Substitutions in a minibinder against a DUF695 domain-containing protein

The target is a DUF695 domain-containing protein from Burkholderiales.

Target sequence: MDETNTTDAARGIIGKTISDGVPIIWNFVNELPVEEVVNTHPWLVSIRWAYDAVLEESFPDKDTQAAIYRLDAGLEPLEQAQIGYRAYARTGKGLREWVFYAADREQFVGALNEALAGHEVYPIEIKFYNDPGWSDFRELLVDFGFAGEA

Starting minibinder, the initial reference: SNPYFDISDDADVDELTDEEQKEAIKKRREEGGGPVEILDPPAPIEWSPGVEDELRRKFEEDEVEYILDRIEHSR

Modelled complex:
């Protein structure tokens, strides 16, 4: 599909799934990071923003989307290799979710608190899961036709 | 001590077995309508400067507007 590889930006993938007739849009990079990152980041970090889509079962409204963009930009410092790896995000069916893999839970929370210092309060919920094999991200890659190997 | 977000006070993840962790991860993904065997074309689109025409061919109008709004907002 890709005739040439651009070098100006990270090669992100836009993917779509359908759940009960409702689209979900995914964004991710189409490969695992280097093996050292995979082997040192066993904690899947789920950051969830439930938005009101009950009436439409669609994407966030403009004001909500703008706030999501501000949070998304604010998460950039967590992409340091010693803290976390931003694996993917999805939006649809009333849910925006970011998934990171983190090296250490307390370190991640501390870094997140520092990164968002001075920000507005976002209506997010954070959960940690132990996924040392990176099964979740590997499955996503395989589902979209990419290799799930480091 | 975090005024910006709520960390789940539910599951003590240190007490889950490996199998319970895998099930919880799968359940979490399924709550968002996971990417399981969708008949709609699953072919991903690599982001590039010329992606709009491909998006309009492969995605519905509201999906395209959502995706393009995300891209435009970052500029």
């Amino acid at each position: 599909m890709d005739e040439t590889n651009t070098t100006d930006a990270a090669r992100g993938i836009i993917g779509k799934t359908i759940s009960d007739g409702v689209p979900i849009i995914w964004n991710f990079v189409n490969e695992l990071p280097v093996e050292e990152v995979v082997n040192t980041h066993p904690w899947l970090v789920s950051i969830r923003w439930a938005y009101d889509a009950v009436l439409e079962e669609s994407f966030p409204d403009k004001d909500t989307q703008a706030a999501i963009y501000r949070l998304d930009a604010g998460l950039e410092p967590l992409e340091q290799a010693q803290i976390g790896y931003r694996a993917y995000a999805r939006t649809g069916k009333g849910l925006r979710e970011w998934v990171f893999y983190a090296a250490d839970r307390e370190q991640f929370v501390g870094a997140l608190n520092e990164a968002l210092a001075g920000h507005e309060v976002y209506p997010i919920e954070i959960k940690f899961y132990n996924d040392p094999g990176w099964s979740d991200f590997r499955e996503l890659l395989v589902d979209f036709g990419f290799a799930g190997e480091a | 001590s975090n005024p910006y977000f709520d960390i789940s006070d539910d599951a003590d993840v240190d007490e889950l077995t490996d199998e319970e962790q895998k099930e919880a991860i799968k359940k979490r993904r399924e709550e968002g309508g996971g990417p399981v065997e969708i008949l709609d074309p699953p072919a991903p689109i690599e982001w590039s400067p010329g992606v709009e025409d491909e998006l309009r061919r492969k995605f519905e109008e509201d999906e395209v507007e959502y995706i393009l709004d995300r891209i435009e907002h970052s500029r």

None of these binders has been made or assayed; all structures and binding effects are predictions.

The first candidate is R29Y+E54A. Binder Arg29 forms salt bridges with target Asp136 and Asp143, while binder Glu54 has no persistent contact. The ranking is essentially unchanged, and the reference stays. Tyr29 lies against target Trp26, Glu139 and Leu140 and hydrogen-bonds to Asp143, which may offset the lost salt bridges.

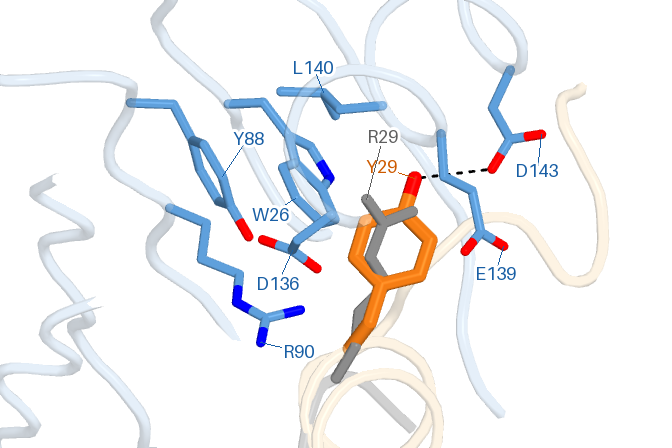
R29Y, with the old side chain in gray, the new in orange and target residues, including Trp26, Asp136 and Asp143, in blue. Each close-up shows one of several predicted models, with close polar atoms joined by dashes; the text goes by what most predictions agree on, which may be fewer bonds.

I25V+F59Q alters binder Ile25, which rests on target Tyr129, Asp131 and Asp136, and binder Phe59, which covers target Ile14, Lys16 and Ile25. The candidate ranks lower. It cannot be placed reliably on the target, so loss of hydrophobic contact at either site is only a possible explanation.

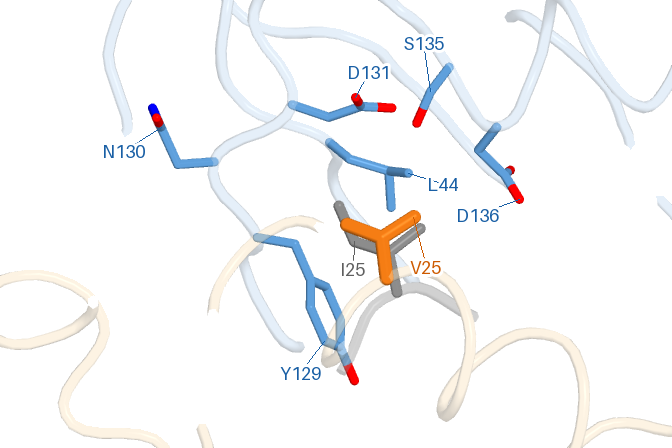
I25V near target Tyr129, Asp131 and Asp136.

In D6I+P35E, binder Asp6 pairs its backbone with target Ile124 and Ile126, and binder Pro35 contacts target Thr17, Trp26 and Asp143. The predicted effect is neutral. Ile6 keeps the pairing, which needs no particular side chain, and Glu35 only grazes target Ile18. New contacts elsewhere may compensate.

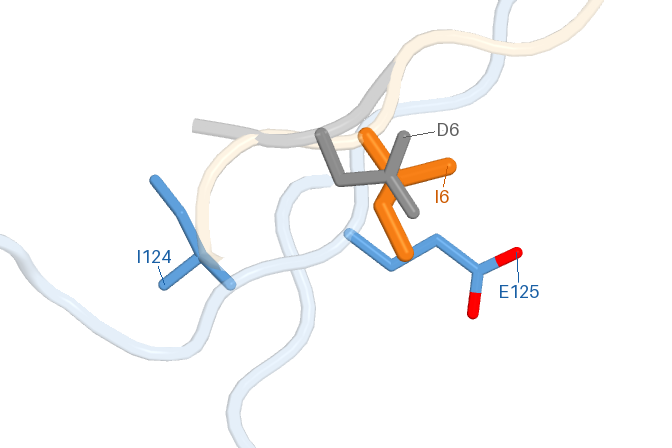
D6I beside target Ile124 and Glu125.

I45L+F59Q changes binder Ile45, whose backbone pairs with target Ile14, and the Phe59 that covers the same residue. The pair is predicted to weaken binding, and no dependable pose emerges. Suspicion falls on Gln59, a polar replacement on a hydrophobic patch shared by both such candidates, although it is never tried alone.

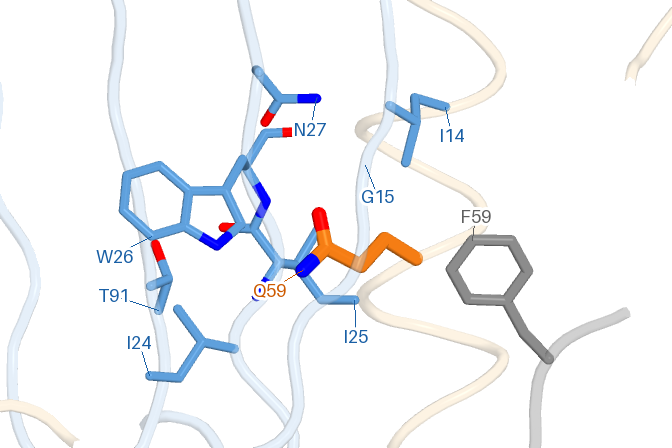
F59Q, overlaid on the reference pose, near target Ile14, Ile25 and Thr91.

R29L+D40W replaces the binder's Arg29, paired with target Asp136 and Asp143, and its Asp40, paired with target Lys16. The modelled interface deteriorates, and the binder's placement becomes uncertain. Neither new side chain can form a salt bridge, but their effects cannot be separated.

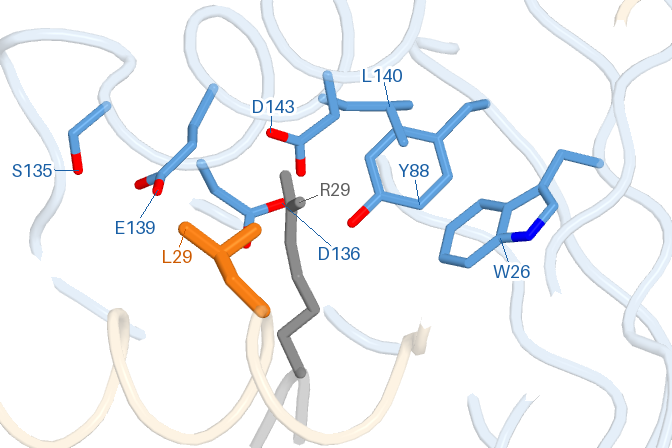
R29L near target Trp26, Asp136 and Asp143.

L39E+P41L changes two binder strand residues that have no consistent target contact. This candidate ranks higher and becomes the reference. Glu39 remains out of contact, whereas Leu41 settles against target Lys16, Thr17 and Ile18. Added nonpolar contact is a plausible cause, and leucine also suits a strand better than proline.

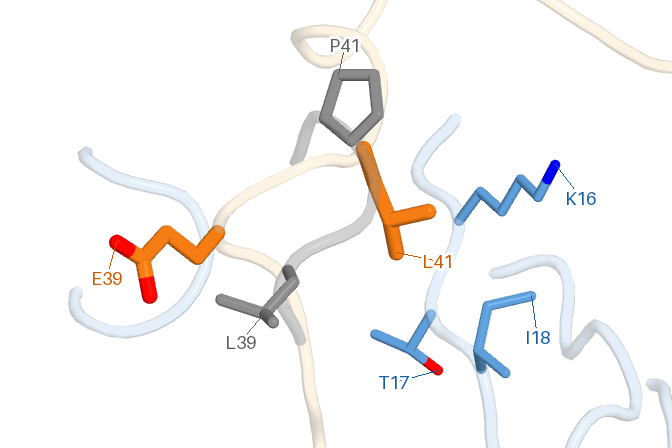
P41L from L39E+P41L, with target Lys16, Thr17 and Ile18.

K26R+D40E involves binder Lys26 and Asp40, neither steadily touching the target in this reference. Predicted binding is about the same, and neither substitution is kept. Both preserve charge and stay clear of the target, which probably explains the result.

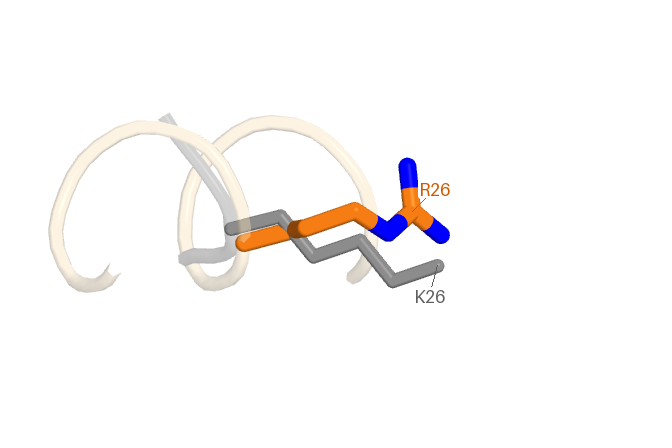
K26R, with no target residue near enough to draw.

I25G+R29M alters binder Ile25, seated on target Tyr129, Asp131 and Asp136, and binder Arg29, bridging to target Asp136 and Asp143. The predicted effect is negative. Both replacements make only marginal contact, suggesting that this helix loses packing and charge pairing together. Glycine may also destabilize the helix.

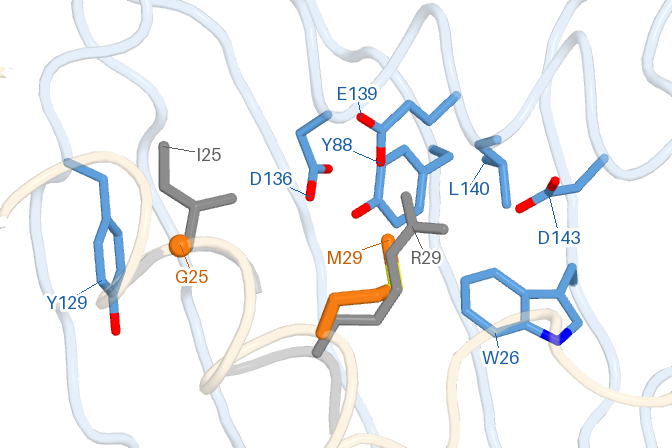
I25G+R29M near target Trp26, Tyr129 and Asp136.

In N2R+E46R, binder Asn2 hydrogen-bonds to target Asn113, and binder Glu46 leans on target Ile13. The candidate ranks level with the reference, which is retained. Arg2 loses its hydrogen bond, while Arg46 keeps the Ile13 contact and bonds to target Asn30, so the changes may cancel.

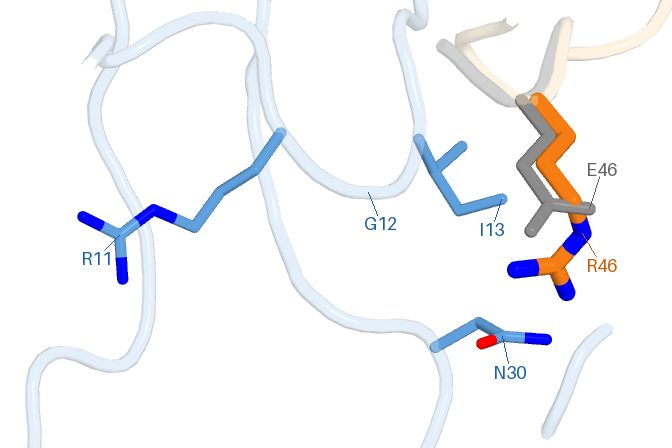
E46R near target Arg11, Ile13 and Asn30.

Y4R+E46S replaces binder Tyr4, which skims target Gly118, Val121 and Tyr122, and Glu46, lying against target Ile13. The modelled interface is no better or worse overall, so the reference stands. Arg4 contacts target Leu116 and hydrogen-bonds to the backbone there and at His119 and Glu120, but Ser46 scarcely reaches Ile13. A gain may again balance a loss.

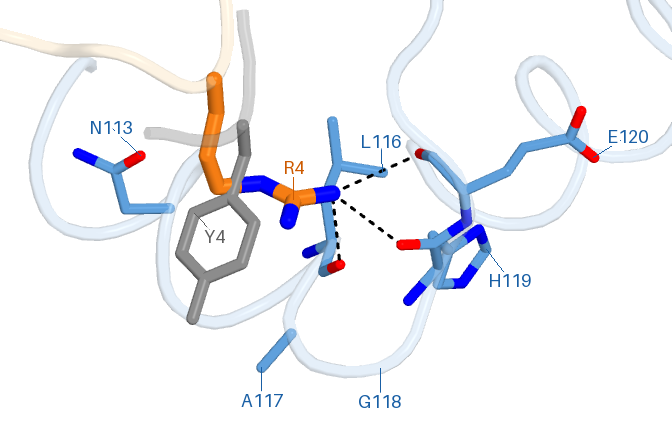
Y4R beside target Leu116, His119 and Glu120.

E39L+D62E restores the original leucine in place of binder Glu39, which has no lasting contact, and lengthens binder Asp62, which brushes target Phe59. The pair is predicted to strengthen binding greatly and becomes the reference, with Leu41 retained. The pose shifts: Leu39 contacts target Ile14 and pairs with its backbone, binder Gly33 pairs with target Ile18, and binder Pro35 reaches target Phe144. Glu62 stays peripheral. Better strand pairing is the likely reason, though neither substitution is isolated.

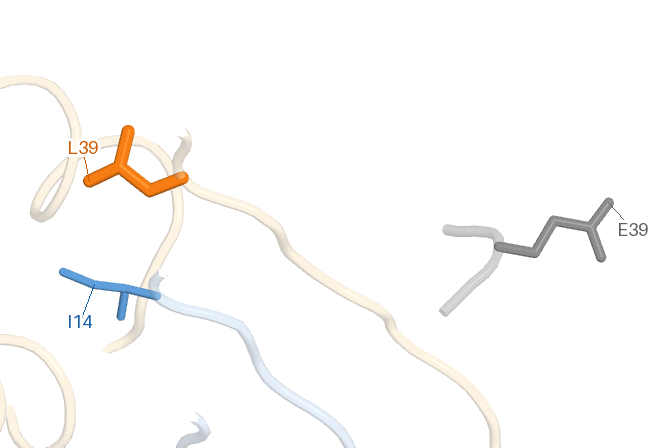
E39L beside target Ile14, with the previous binder overlaid on the new pose.

E31Q+A43D changes binder Glu31, which lies on target Trp26 close to the like-charged Asp143, and binder Ala43, which grazes target Ala10, Arg11 and Gly12. The candidate ranks far lower. Gln31 hydrogen-bonds to target Thr17 and Asp143, and Asp43 meets target Arg11, neither of which explains the drop. Binder Ile45 loses its packing against target Gly12 and Ile14, which may contribute.

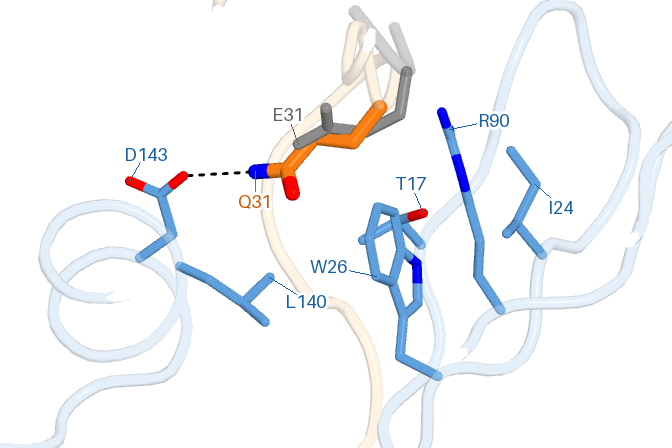
E31Q near target Thr17, Trp26 and Asp143.

In D40E+R70Y, binder Asp40 now touches target Ile13 and forms a salt bridge with Arg11. Binder Arg70 hydrogen-bonds to target Asn27 and Tyr69, near the like-charged Arg96. The predicted effect is negative. Tyr70 keeps both hydrogen bonds, Glu40 trades Arg11 for target Phe146, and binder Gly33 no longer pairs with target Ile18. These contacts do not establish which substitution is responsible.

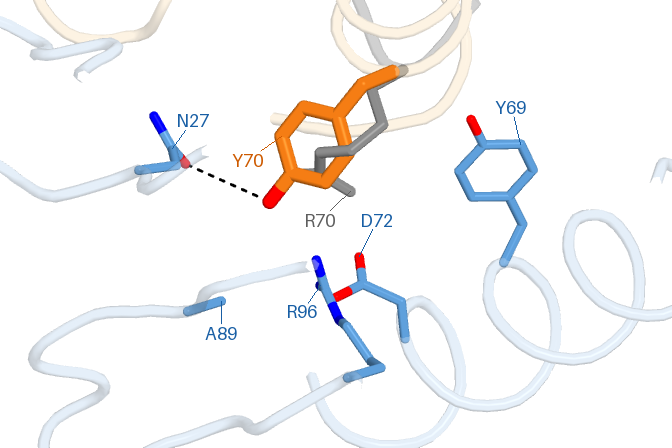
R70Y near target Asn27, Tyr69 and Arg96.

P35E+D40I replaces binder Pro35, now resting on target Asp143 and Phe144, and Asp40, with its bridge to target Arg11. The modelled interface deteriorates sharply. Glu35 makes little contact, Ile40 lies on target Ile13 and Phe146, and binder Gly33 and Val36 lose their backbone pairing with the target. P35E was tolerated earlier with a different partner, so proline may matter more in the shifted pose.

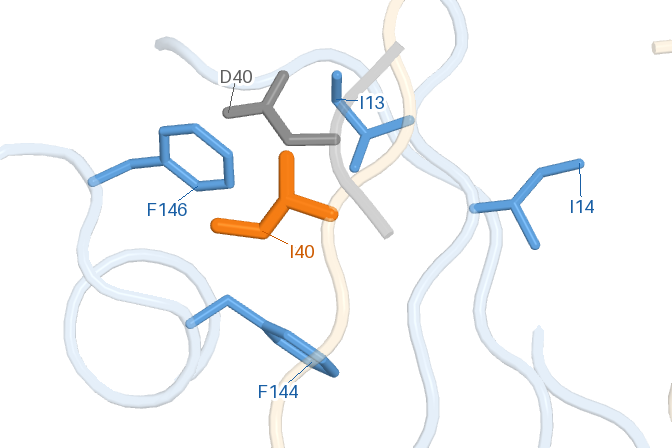
D40I near target Ile13 and Phe146, with the reference overlaid on the candidate's pose.

G32D+D40E changes binder Gly32, only lightly touching target Ile18 and Ser19, and again the Asp40 bridged to target Arg11. Binding is predicted to strengthen, and this becomes the reference. Asp32 forms a salt bridge with target Arg90, contacts Ile24 and Trp26, and hydrogen-bonds to Thr17 through its backbone. Glu40 lies on target Ile13 and Phe146. Because D40E accompanied neutral and negative results before, Asp32 is the likelier contributor.

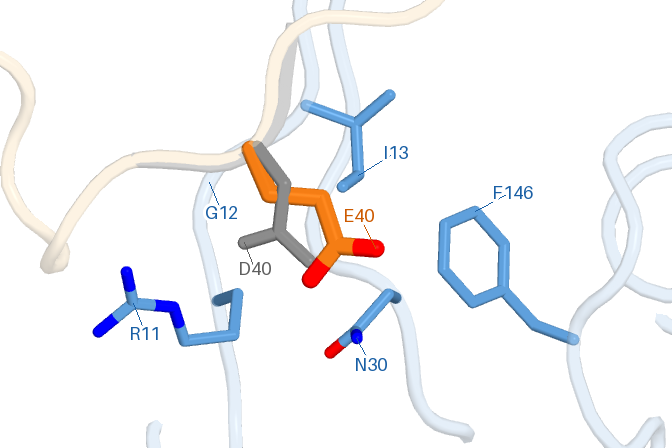
D40E near target Arg11, Ile13 and Phe146.

A24L+R29E alters binder Ala24, which sits against target Tyr129, and binder Arg29, which contacts target Trp26, Tyr88 and Leu140 and bridges to Asp136 and Asp143. The ranking falls steeply. Glu29 faces the acidic target Glu139 and Asp143, Leu24 leaves Tyr129, and binder Gln21 and Asp14 lose target Asn130 and Arg105, respectively. Repulsion, added bulk or both probably displace the helix.

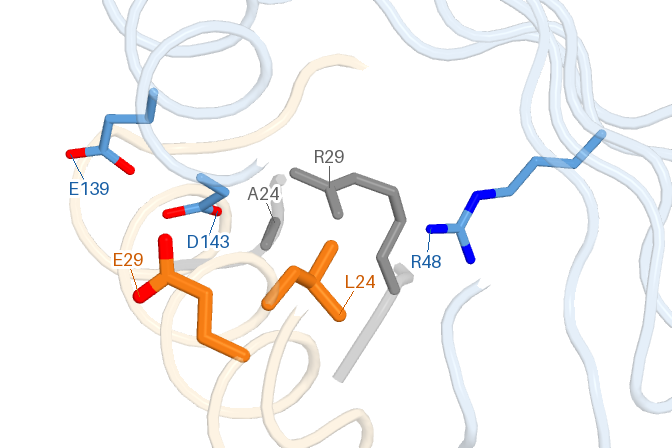
A24L+R29E near target Arg48, Glu139 and Asp143, with the reference overlaid on the candidate's pose.

V36T+E60D changes binder Val36, which pairs its backbone with target Lys16 and also contacts Thr17 and Ile18, and binder Glu60, which just reaches Lys16. The predicted effect is negligible, and the reference stays. Thr36 preserves the pairing with less packing, and Asp60 gains a salt bridge to Lys16, a seemingly even exchange.

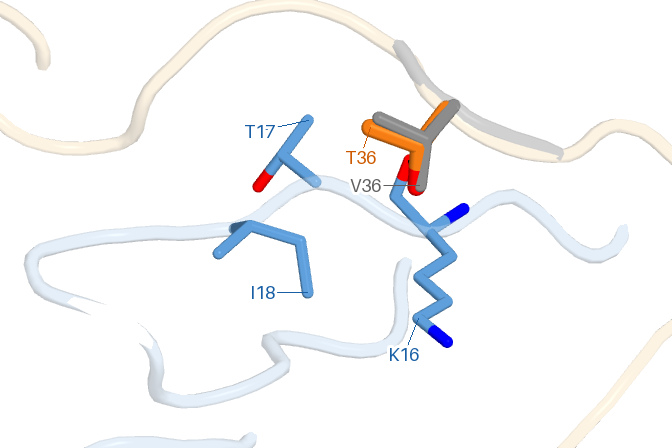
V36T beside target Lys16, Thr17 and Ile18.

The best design carries G32D+D40E+P41L+D62E. It ranks far higher than the starting binder, and its interface is modelled with confidence.

Final sequence: SNPYFDISDDADVDELTDEEQKEAIKKRREEDGGPVEILELPAPIEWSPGVEDELRRKFEEEEVEYILDRIEHSR

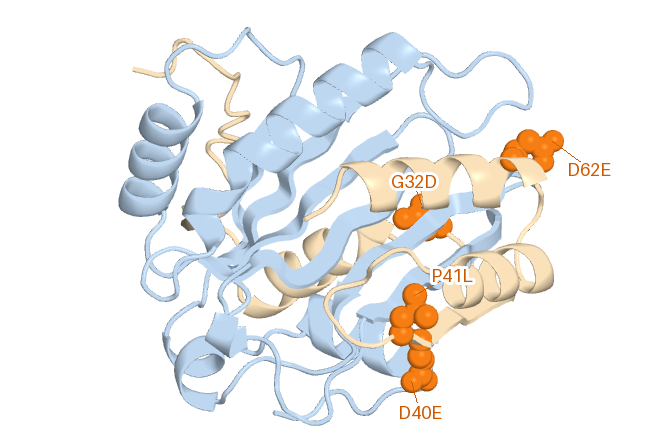
The final complex, with the target in pale blue, the binder in pale orange and side chains that differ from the start as orange spheres.

The predictions favor a binder strand, residues 36 to 41, paired with the target backbone at Gly12, Ile14 and Lys16. Leucine at both 39 and 41 is preferred, and proline at 35 appears useful against target Phe144. In the preceding loop, a small acidic side chain at 32 suits target Arg90.

On the binder's first helix, the favored residues are a small one at 24 and isoleucine at 25, both against target Tyr129, and arginine at 29 facing target Asp136 and Asp143. Tyrosine at 29 is also tolerated in the starting design. Binder Phe59 supplies hydrophobic cover for target Ile14 and Ile25. Further contacts come from binder Phe5 on target Leu112, Ile124 and Ile126, Arg28 with target Glu97 and Asp136, and Glu63, Tyr66 and Ile67 around target Ile25, although these positions are never varied.

The predictions argue against negative charge at binder position 29, smaller side chains at 25, glutamine at 59 and changes that disturb the strand pairing, with the caution that every substitution was assessed as part of a pair.